The site on this helix-turn-helix domain-containing protein from Trueperella posed a mixed chemical problem. Its helical surface placed aromatic rings, which favor nonpolar company, beside acidic and basic side chains, which are costly to bury without a polar partner. A nanobody had to accommodate both.

Target sequence: MKKTTNRHWRYSVKLASNEAFRTFLDFRGMSYRELAEKAGCSKALIGFLAAGKVTHTSDSIAKGIAKALDVPLGALFLPEVSTVSQVSSGKVSAS

Starting nanobody: QVQLQESGGGLVQPGGSLTLSCAASGYTSSIYAMGWFRQAPGKENEGVAAILTSTGVATYADSVKGRFTISRDNAKDTVYLRMNSLKPEDTAIYYCASLTRTRNPYSPKKYWGQGTQVTVSS

Predicted complex (target, then binder):
């Protein structure tokens, strides 16, 4: 049960509001596919973010989204820092 | 349902100013964004300015940055577009729009006003 992995600070960004995201997408008239291409991610991720099904993404994808929508990063995404003391494939435990 | 009523359009000389208003009525509690779009003769509809109801964060088309300001009166469910330093290329029908929550998170409902004409001519 004890793990020997180093503790790491995980940096991810949280979409502050999927409504803000949909607003800026609608304003630009940009399809999910167009945004995904510009941000370097899948169309599915864009759709999940817009619907609120996914709330977190990488810093690089978040910067790409903000640049493509021509808004400050902080208008869409907030940093989140967490400590992961236990590692499981494909999942992050939160309390 | 949401109804949007624009006002404030008209004829103005280049360099002049104009303020558009858009009053929302009906089920306004579900509105999360309001904004302005415009369509000039022979051109596609384009976004001009939009504002989030919760935070007041706004975005603008590059062509109007520094000249136009969107603002919102929460108590009246009304948005304004203050347009300064108007140019002939700002001539268009200006439409108010709103985005409204639905039960389907992938498909918000968009409502449109009837449009108000802005003409910038010397």
């Amino acid at each position: 049960m004890k793990k020997t992995t180093n503790r790491h600070w995980r940096y991810s960004v949280k979409l502050a509001s999927n409504e803000a995201f949909r607003t800026f997408l609608d304003f630009r008239g940009m399809s999910y596919r167009e945004l995904a291409e510009k941000a370097g991610c899948s169309k599915a991720l864009i759709g999940f973010l817009a619907a609120g099904k996914v709330t977190h993404t990488s810093d690089s994808i978040a910067k790409g989204i903000a640049k493509a929508l021509d808004v400050p990063l902080g208008a869409l995404f907030l940093p989140e820092v967490s400590t992961v003391s236990q590692v499981s494939s494909g999942k992050v435990s939160a309390s | 349902q949401v109804q949007l009523q624009e006002s404030g359009g008209g004829l103005v000389q280049p360099g002049g100013s104009l303020t558009l208003s858009c009053a929302a009525s009906g089920y306004t509690s579900s509105i999360y964004a309001m904004g302005w779009f415009r369509q000039a003769p022979g051109k596609e509809n384009e976004g001009v300015a939009a504002i989030l109801t919760s935070t007041g964060v706004a975005t603008y088309a590059d062509s109007v940055k520094g000249r136009f300001t969107i603002s919102r009166d929460n108590a009246k469910d009304t948005v304004y577009l203050r347009m300064n330093s108007l140019k002939p290329e700002d001539t268009a029908i200006y439409y108010c729009a709103s985005l409204t929550r639905t039960r389907n998170p992938y498909s918000p409902k968009k409502y449109w006003g009837q449009g108000t004409q802005v003409t910038v001519s010397s």

All structures and binding outcomes described here were computed, and none was measured. Residues are numbered sequentially along each chain, not by an antibody scheme. Substitutions always belong to the nanobody, and each candidate was compared with the parent sequence, the best design up to that point.

## Histidine at 101

Arg101→His reduced predicted binding. In the parent, this CDR3 arginine lay against target Glu19 and formed a salt bridge with it. Histidine is shorter and mostly neutral, so it probably could not replace that pairing, although the candidate's pose was too uncertain to tell.

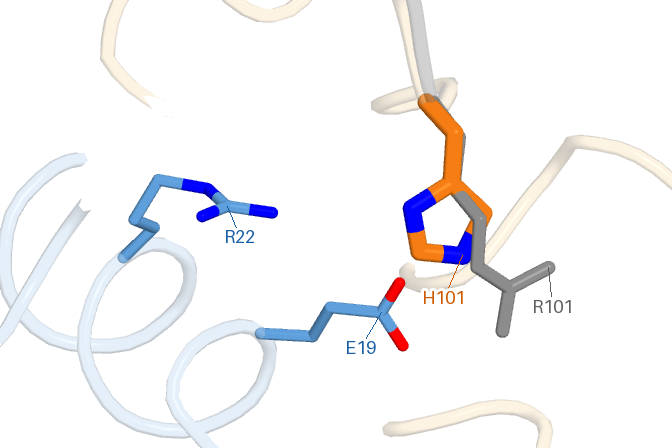
Arg101→His near target Glu19 and Arg22, with the variant laid onto the parent's pose, the old side chain gray, the new one orange and target residues blue. The close-ups each come from a single predicted structure, whose polar contacts are dashed; the text goes by what most predictions agree on, which may be fewer bonds.

## Aspartate at 105

Pro105→Asp left predicted binding essentially unchanged. The CDR3 proline had rested against target Ala51, whereas the aspartate found no lasting partner, suggesting that this contact contributed little. The parent was retained.

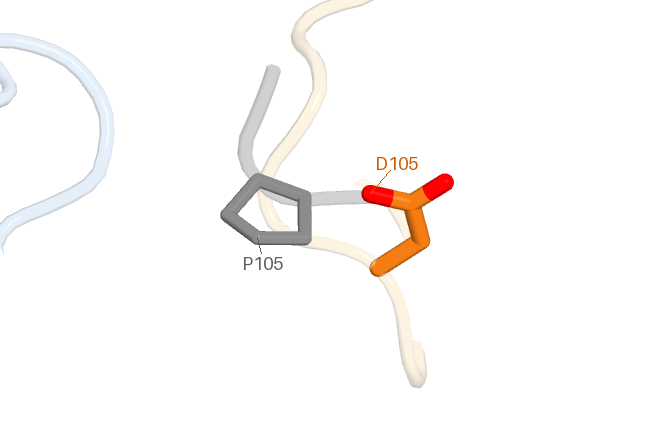
Pro105→Asp, with the old binder laid onto the new pose and no target residue close enough to draw.

## Positions 57 and 59

With Val57→Ile + Thr59→Val, the modelled interface improved, and this candidate became the parent sequence. In CDR2, valine kept threonine's contacts with target Phe24 and Phe27 but gave up a hydrogen bond to target Arg28. Ile57, like the valine before it, only grazed Phe24. Exchanging a hydroxyl for a methyl plausibly suited the aromatic patch, but neither substitution was tested alone.

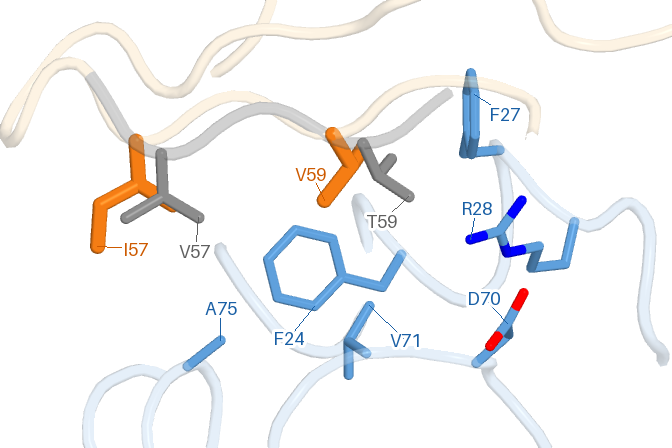
Val57→Ile + Thr59→Val beside target Phe24, Phe27, Arg28, Val71 and Ala75.

## Threonine at 110

Lys110→Thr was predicted to bind far worse. The CDR3 lysine had lain along target Asp26 and formed a salt bridge to it. Short, uncharged threonine offers neither the reach nor the charge, a likely reason why no reliable pose emerged.

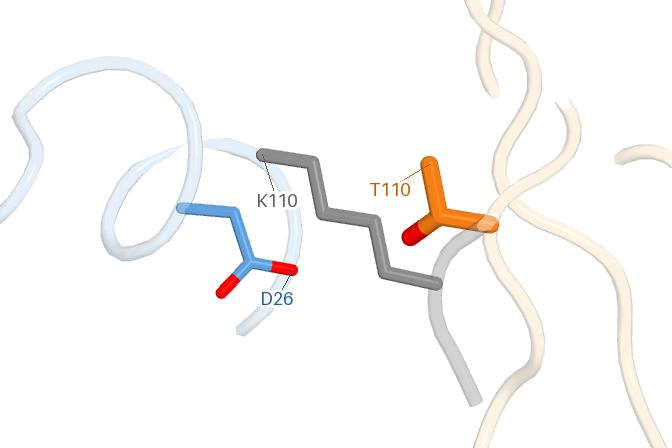
Lys110→Thr beside target Asp26.

## Asparagine at 106

Tyr106→Asn ranked level with the parent, which stayed in place. The CDR3 tyrosine had touched target Ala51 and Lys53. Asparagine kept the Ala51 contact and hydrogen-bonded to the target's Tyr32, apparently an even exchange.

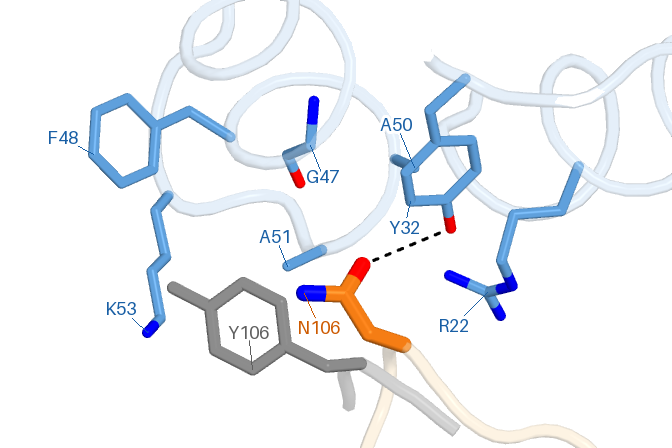
Tyr106→Asn among target residues including Tyr32, Ala51 and Lys53.

## Positions 52 and 101

Leu52→Ile + Arg101→Ser scored below the parent. In CDR2, isoleucine preserved leucine's contacts with target Ala20 and Thr23, while serine replaced the salt bridge to target Glu19 with a hydrogen bond. The lost charge was the likelier cause, though the pair did not isolate it.

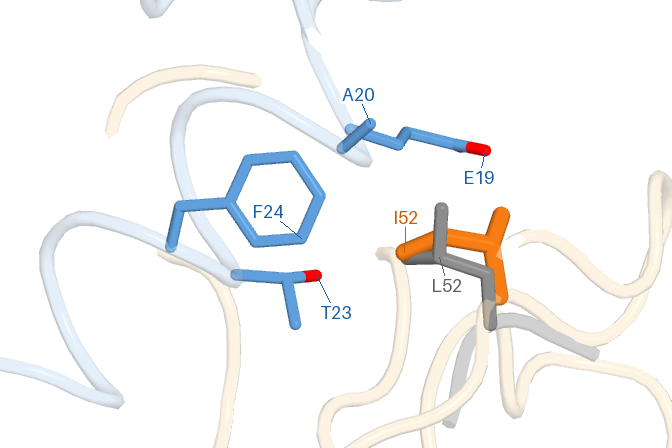
Leu52→Ile beside target Glu19, Ala20, Thr23 and Phe24.

## Positions 32 and 101

The modelled interface deteriorated sharply with Tyr32→Asp + Arg101→Tyr. The nanobody's Tyr32, in CDR1, and its Arg101 had both leaned against target Glu19. Removing a positive charge while adding a negative one near that glutamate may have caused repulsion, but there was no trustworthy pose to confirm it.

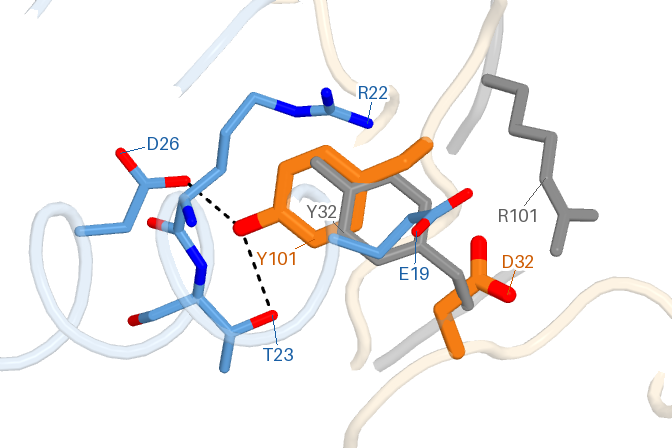
Tyr32→Asp + Arg101→Tyr near target Glu19, Arg22, Thr23 and Asp26.

## Positions 52 and 106

Leu52→Phe + Tyr106→Gln ranked far lower, and its placement on the target was uncertain. Leucine had fitted against target Ala20 and Thr23, where a rigid ring might be too bulky. Position 106 had already accepted an amide, which cast more suspicion on the phenylalanine without clearing the glutamine.

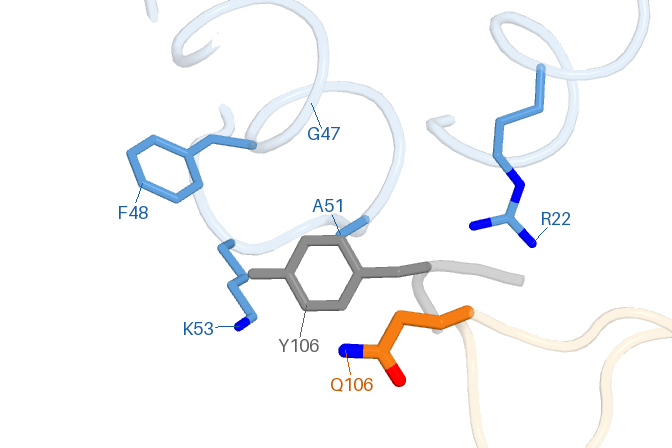
Tyr106→Gln near target Arg22, Phe48, Ala51 and Lys53.

## Histidine at 101 on the current parent

Arg101→His, now in the sequence carrying Ile57 and Val59, again reduced predicted binding. This time histidine could be seen touching target Glu19 and hydrogen-bonding to it. A neutral hydrogen bond seemed an inadequate substitute for the salt bridge.

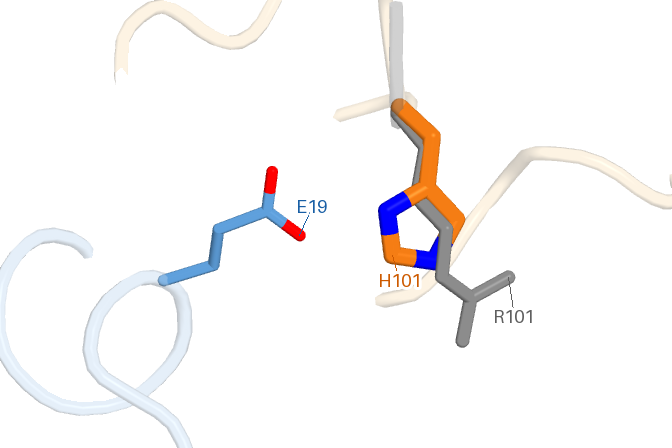
Arg101→His beside target Glu19, with the old binder laid onto the new pose.

## Lysine at 101

Arg101→Lys was predicted to bind worse. Lysine preserved the positive charge and still touched target Glu19, yet formed no salt bridge. Charge alone therefore appeared insufficient: arginine's longer reach and flat guanidinium group, well shaped to meet a carboxylate, probably mattered too.

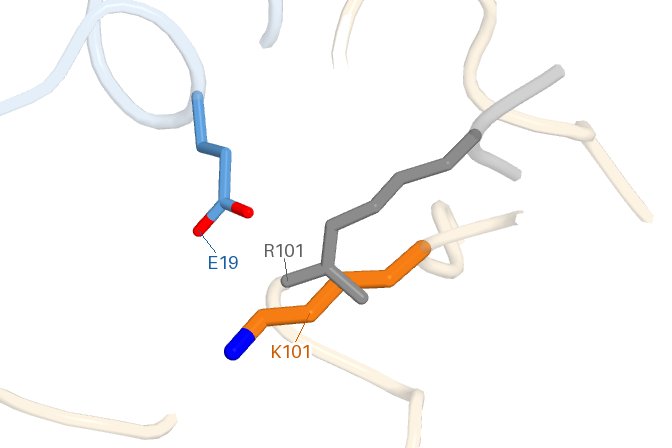
Arg101→Lys beside target Glu19.

## Alanine at 101

Arg101→Ala also scored below the parent. Its methyl group scarcely reached target Glu19. Lacking the salt bridge was the common feature of every replacement whose contacts could be read at this position.

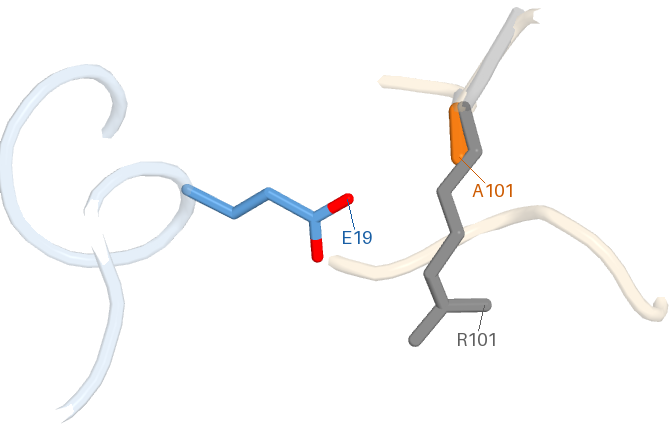
Arg101→Ala beside target Glu19, with the old binder laid onto the new pose.

## Positions 103 and 108

Arg103→Pro + Pro108→Asp improved predicted binding, and both CDR3 substitutions were carried forward. Position 103 had no persistent target contact before or after. Pro108 had simply rested against target Arg22, whereas aspartate kept that contact and added a salt bridge. The new charge pair was a plausible explanation, although Pro103 could have helped by stiffening the loop.

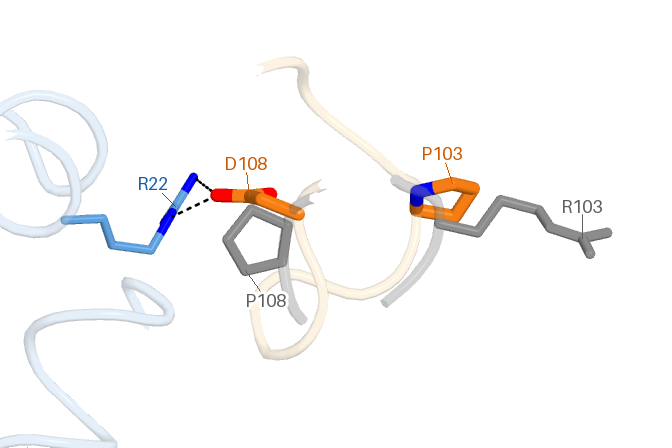
Arg103→Pro + Pro108→Asp, with target Arg22.

## Positions 59 and 99

Val59→Phe + Leu99→Ile ranked far below the parent. Phe59 still met target Phe24 and Phe27, but Ile99 in CDR3 kept only Thr23 of leucine's target partners, losing Asp26. The pose shifted, and the nanobody's Arg101 and Lys110 lost their close packing with target Glu19 and Asp26, respectively. Either the larger ring or isoleucine's branching near the backbone could have displaced the binder.

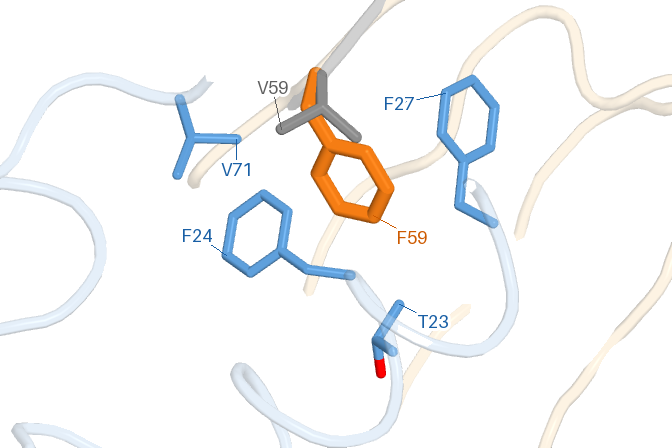
Val59→Phe beside target Thr23, Phe24, Phe27 and Val71.

## Aspartate at 104

Asn104→Asp made no appreciable difference to predicted binding and was not kept. Neither side chain at this CDR3 position engaged the target consistently, so the added charge presumably had little to attract or repel.

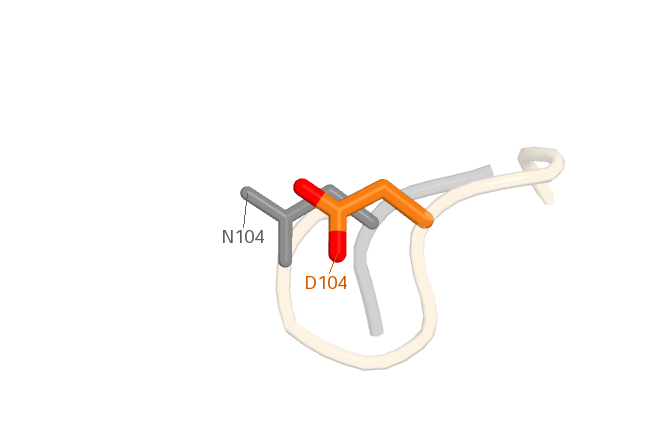
Asn104→Asp, with no target residue close enough to draw.

## Positions 57 and 105

For Ile57→Ser + Pro105→Lys, predicted binding was greatly reduced. Isoleucine had only brushed target Phe24, and proline had made glancing contact with target Arg22 and Ala51. Neither replacement held a contact, but such small losses did not explain so large a decline.

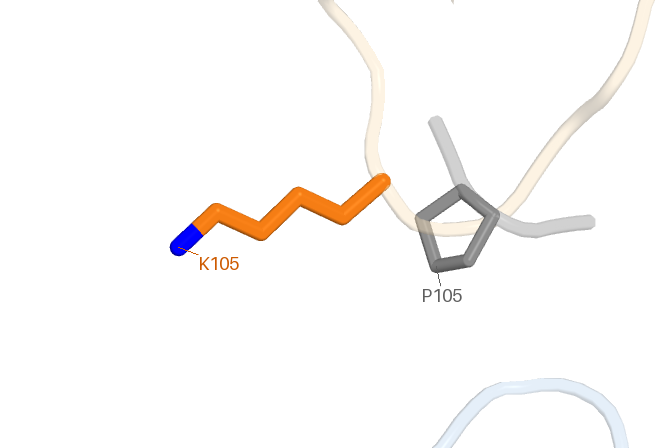
Pro105→Lys, with the old binder laid onto the new pose and no target residue close enough to draw.

## Positions 32 and 105

Tyr32→Gln + Pro105→Glu was predicted to bind much worse and yielded no dependable pose. The nanobody's Tyr32 had lain against target Glu19 and hydrogen-bonded to target Arg22, while Pro105 was peripheral. Since an acid had been tolerated at 105 earlier, loss of the tyrosine was the stronger suspect, though it was never replaced alone.

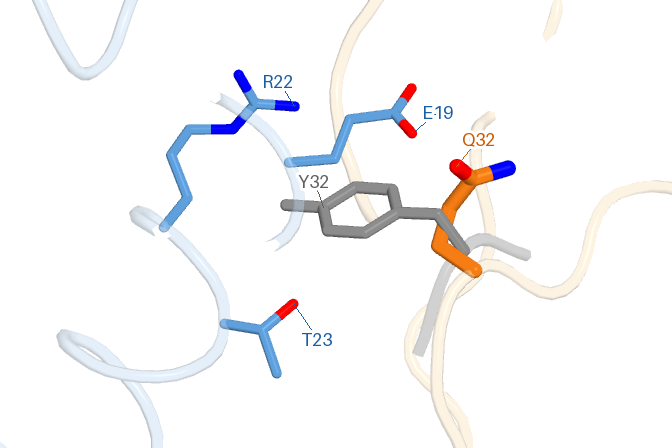
Tyr32→Gln near target Glu19, Arg22 and Thr23.

## Tyrosine at 99

Leu99→Tyr scored above the parent and replaced it. Tyrosine retained leucine's contacts with target Thr23 and Asp26 and added a hydrogen bond to Asp26. A ring bearing a hydroxyl seemed well suited to this partly polar surface, and the gain came despite the loss of the hydrogen bond between the nanobody's Tyr32 and target Arg22.

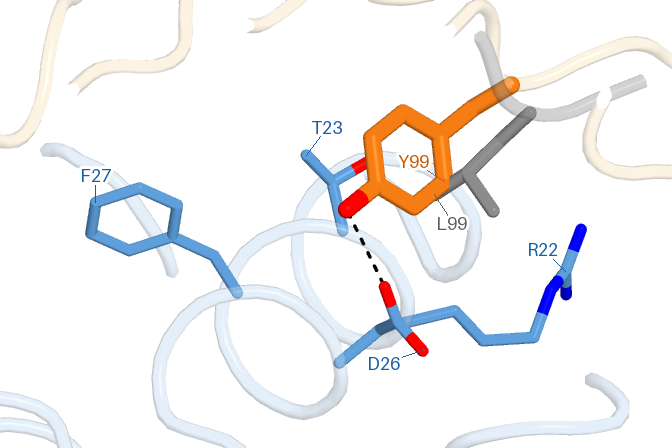
Leu99→Tyr beside target Arg22, Thr23, Asp26 and Phe27.

## Positions 52 and 59

With Leu52→Phe + Val59→Ile, the modelled interface deteriorated. Both larger side chains kept their target partners: Ala20, Thr23 and Phe24 for position 52, and Phe24, Phe27 and Val71 for position 59. However, the nanobody's Ala33 lost contact with target Thr23, suggesting that extra bulk at one or both positions held the surfaces apart.

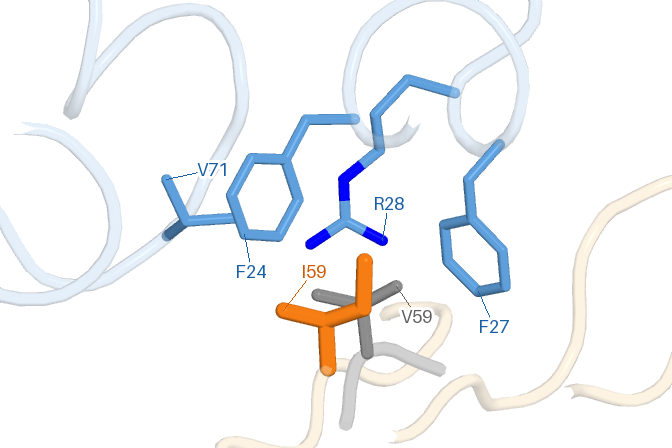
Val59→Ile beside target Phe24, Phe27, Arg28 and Val71.

## The resulting design and what the site favored

The best design carried Val57→Ile + Thr59→Val + Leu99→Tyr + Arg103→Pro + Pro108→Asp. It was predicted to bind far better than the starting nanobody, with a confidently modelled interface.

Final nanobody: QVQLQESGGGLVQPGGSLTLSCAASGYTSSIYAMGWFRQAPGKENEGVAAILTSTGIAVYADSVKGRFTISRDNAKDTVYLRMNSLKPEDTAIYYCASYTRTPNPYSDKKYWGQGTQVTVSS

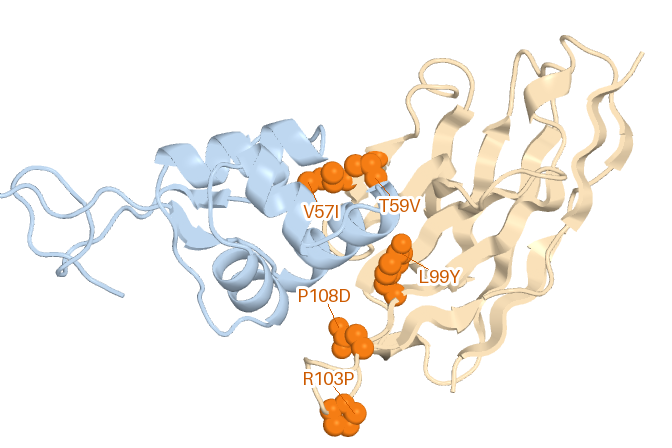
The final complex, with the target pale blue, the binder pale orange and side chains that differ from the start as orange spheres.

The predictions favored a nonpolar center built from moderately sized side chains. The nanobody's Leu52 and Val59 covered target Phe24, Val59 joined its Phe37 and Ala50 against target Phe27, and its Ile57 reached target Ala75. Alongside, they favored complementary charges: Arg101 for target Glu19, Lys110 for target Asp26 and, on less direct evidence, Asp108 for target Arg22. Tyrosine suited nanobody position 99, where it could both cover and hydrogen-bond to Asp26. The framework contributed a backbone hydrogen bond from Tyr60 to target Arg28 and a salt bridge from Lys65 to target Asp70, neither of which was tested.

The predictions argued against replacing Arg101, even with lysine, or putting a short neutral residue at 110. Candidates that enlarged 52 or 59, or removed the nanobody's Tyr32, also ranked lower, though always with a second substitution present. Positions 104 to 106 tolerated the single substitutions tried but gained nothing from them, so the predictions favored precise fit and charge pairing along the target's helical face from Glu19 to Arg28.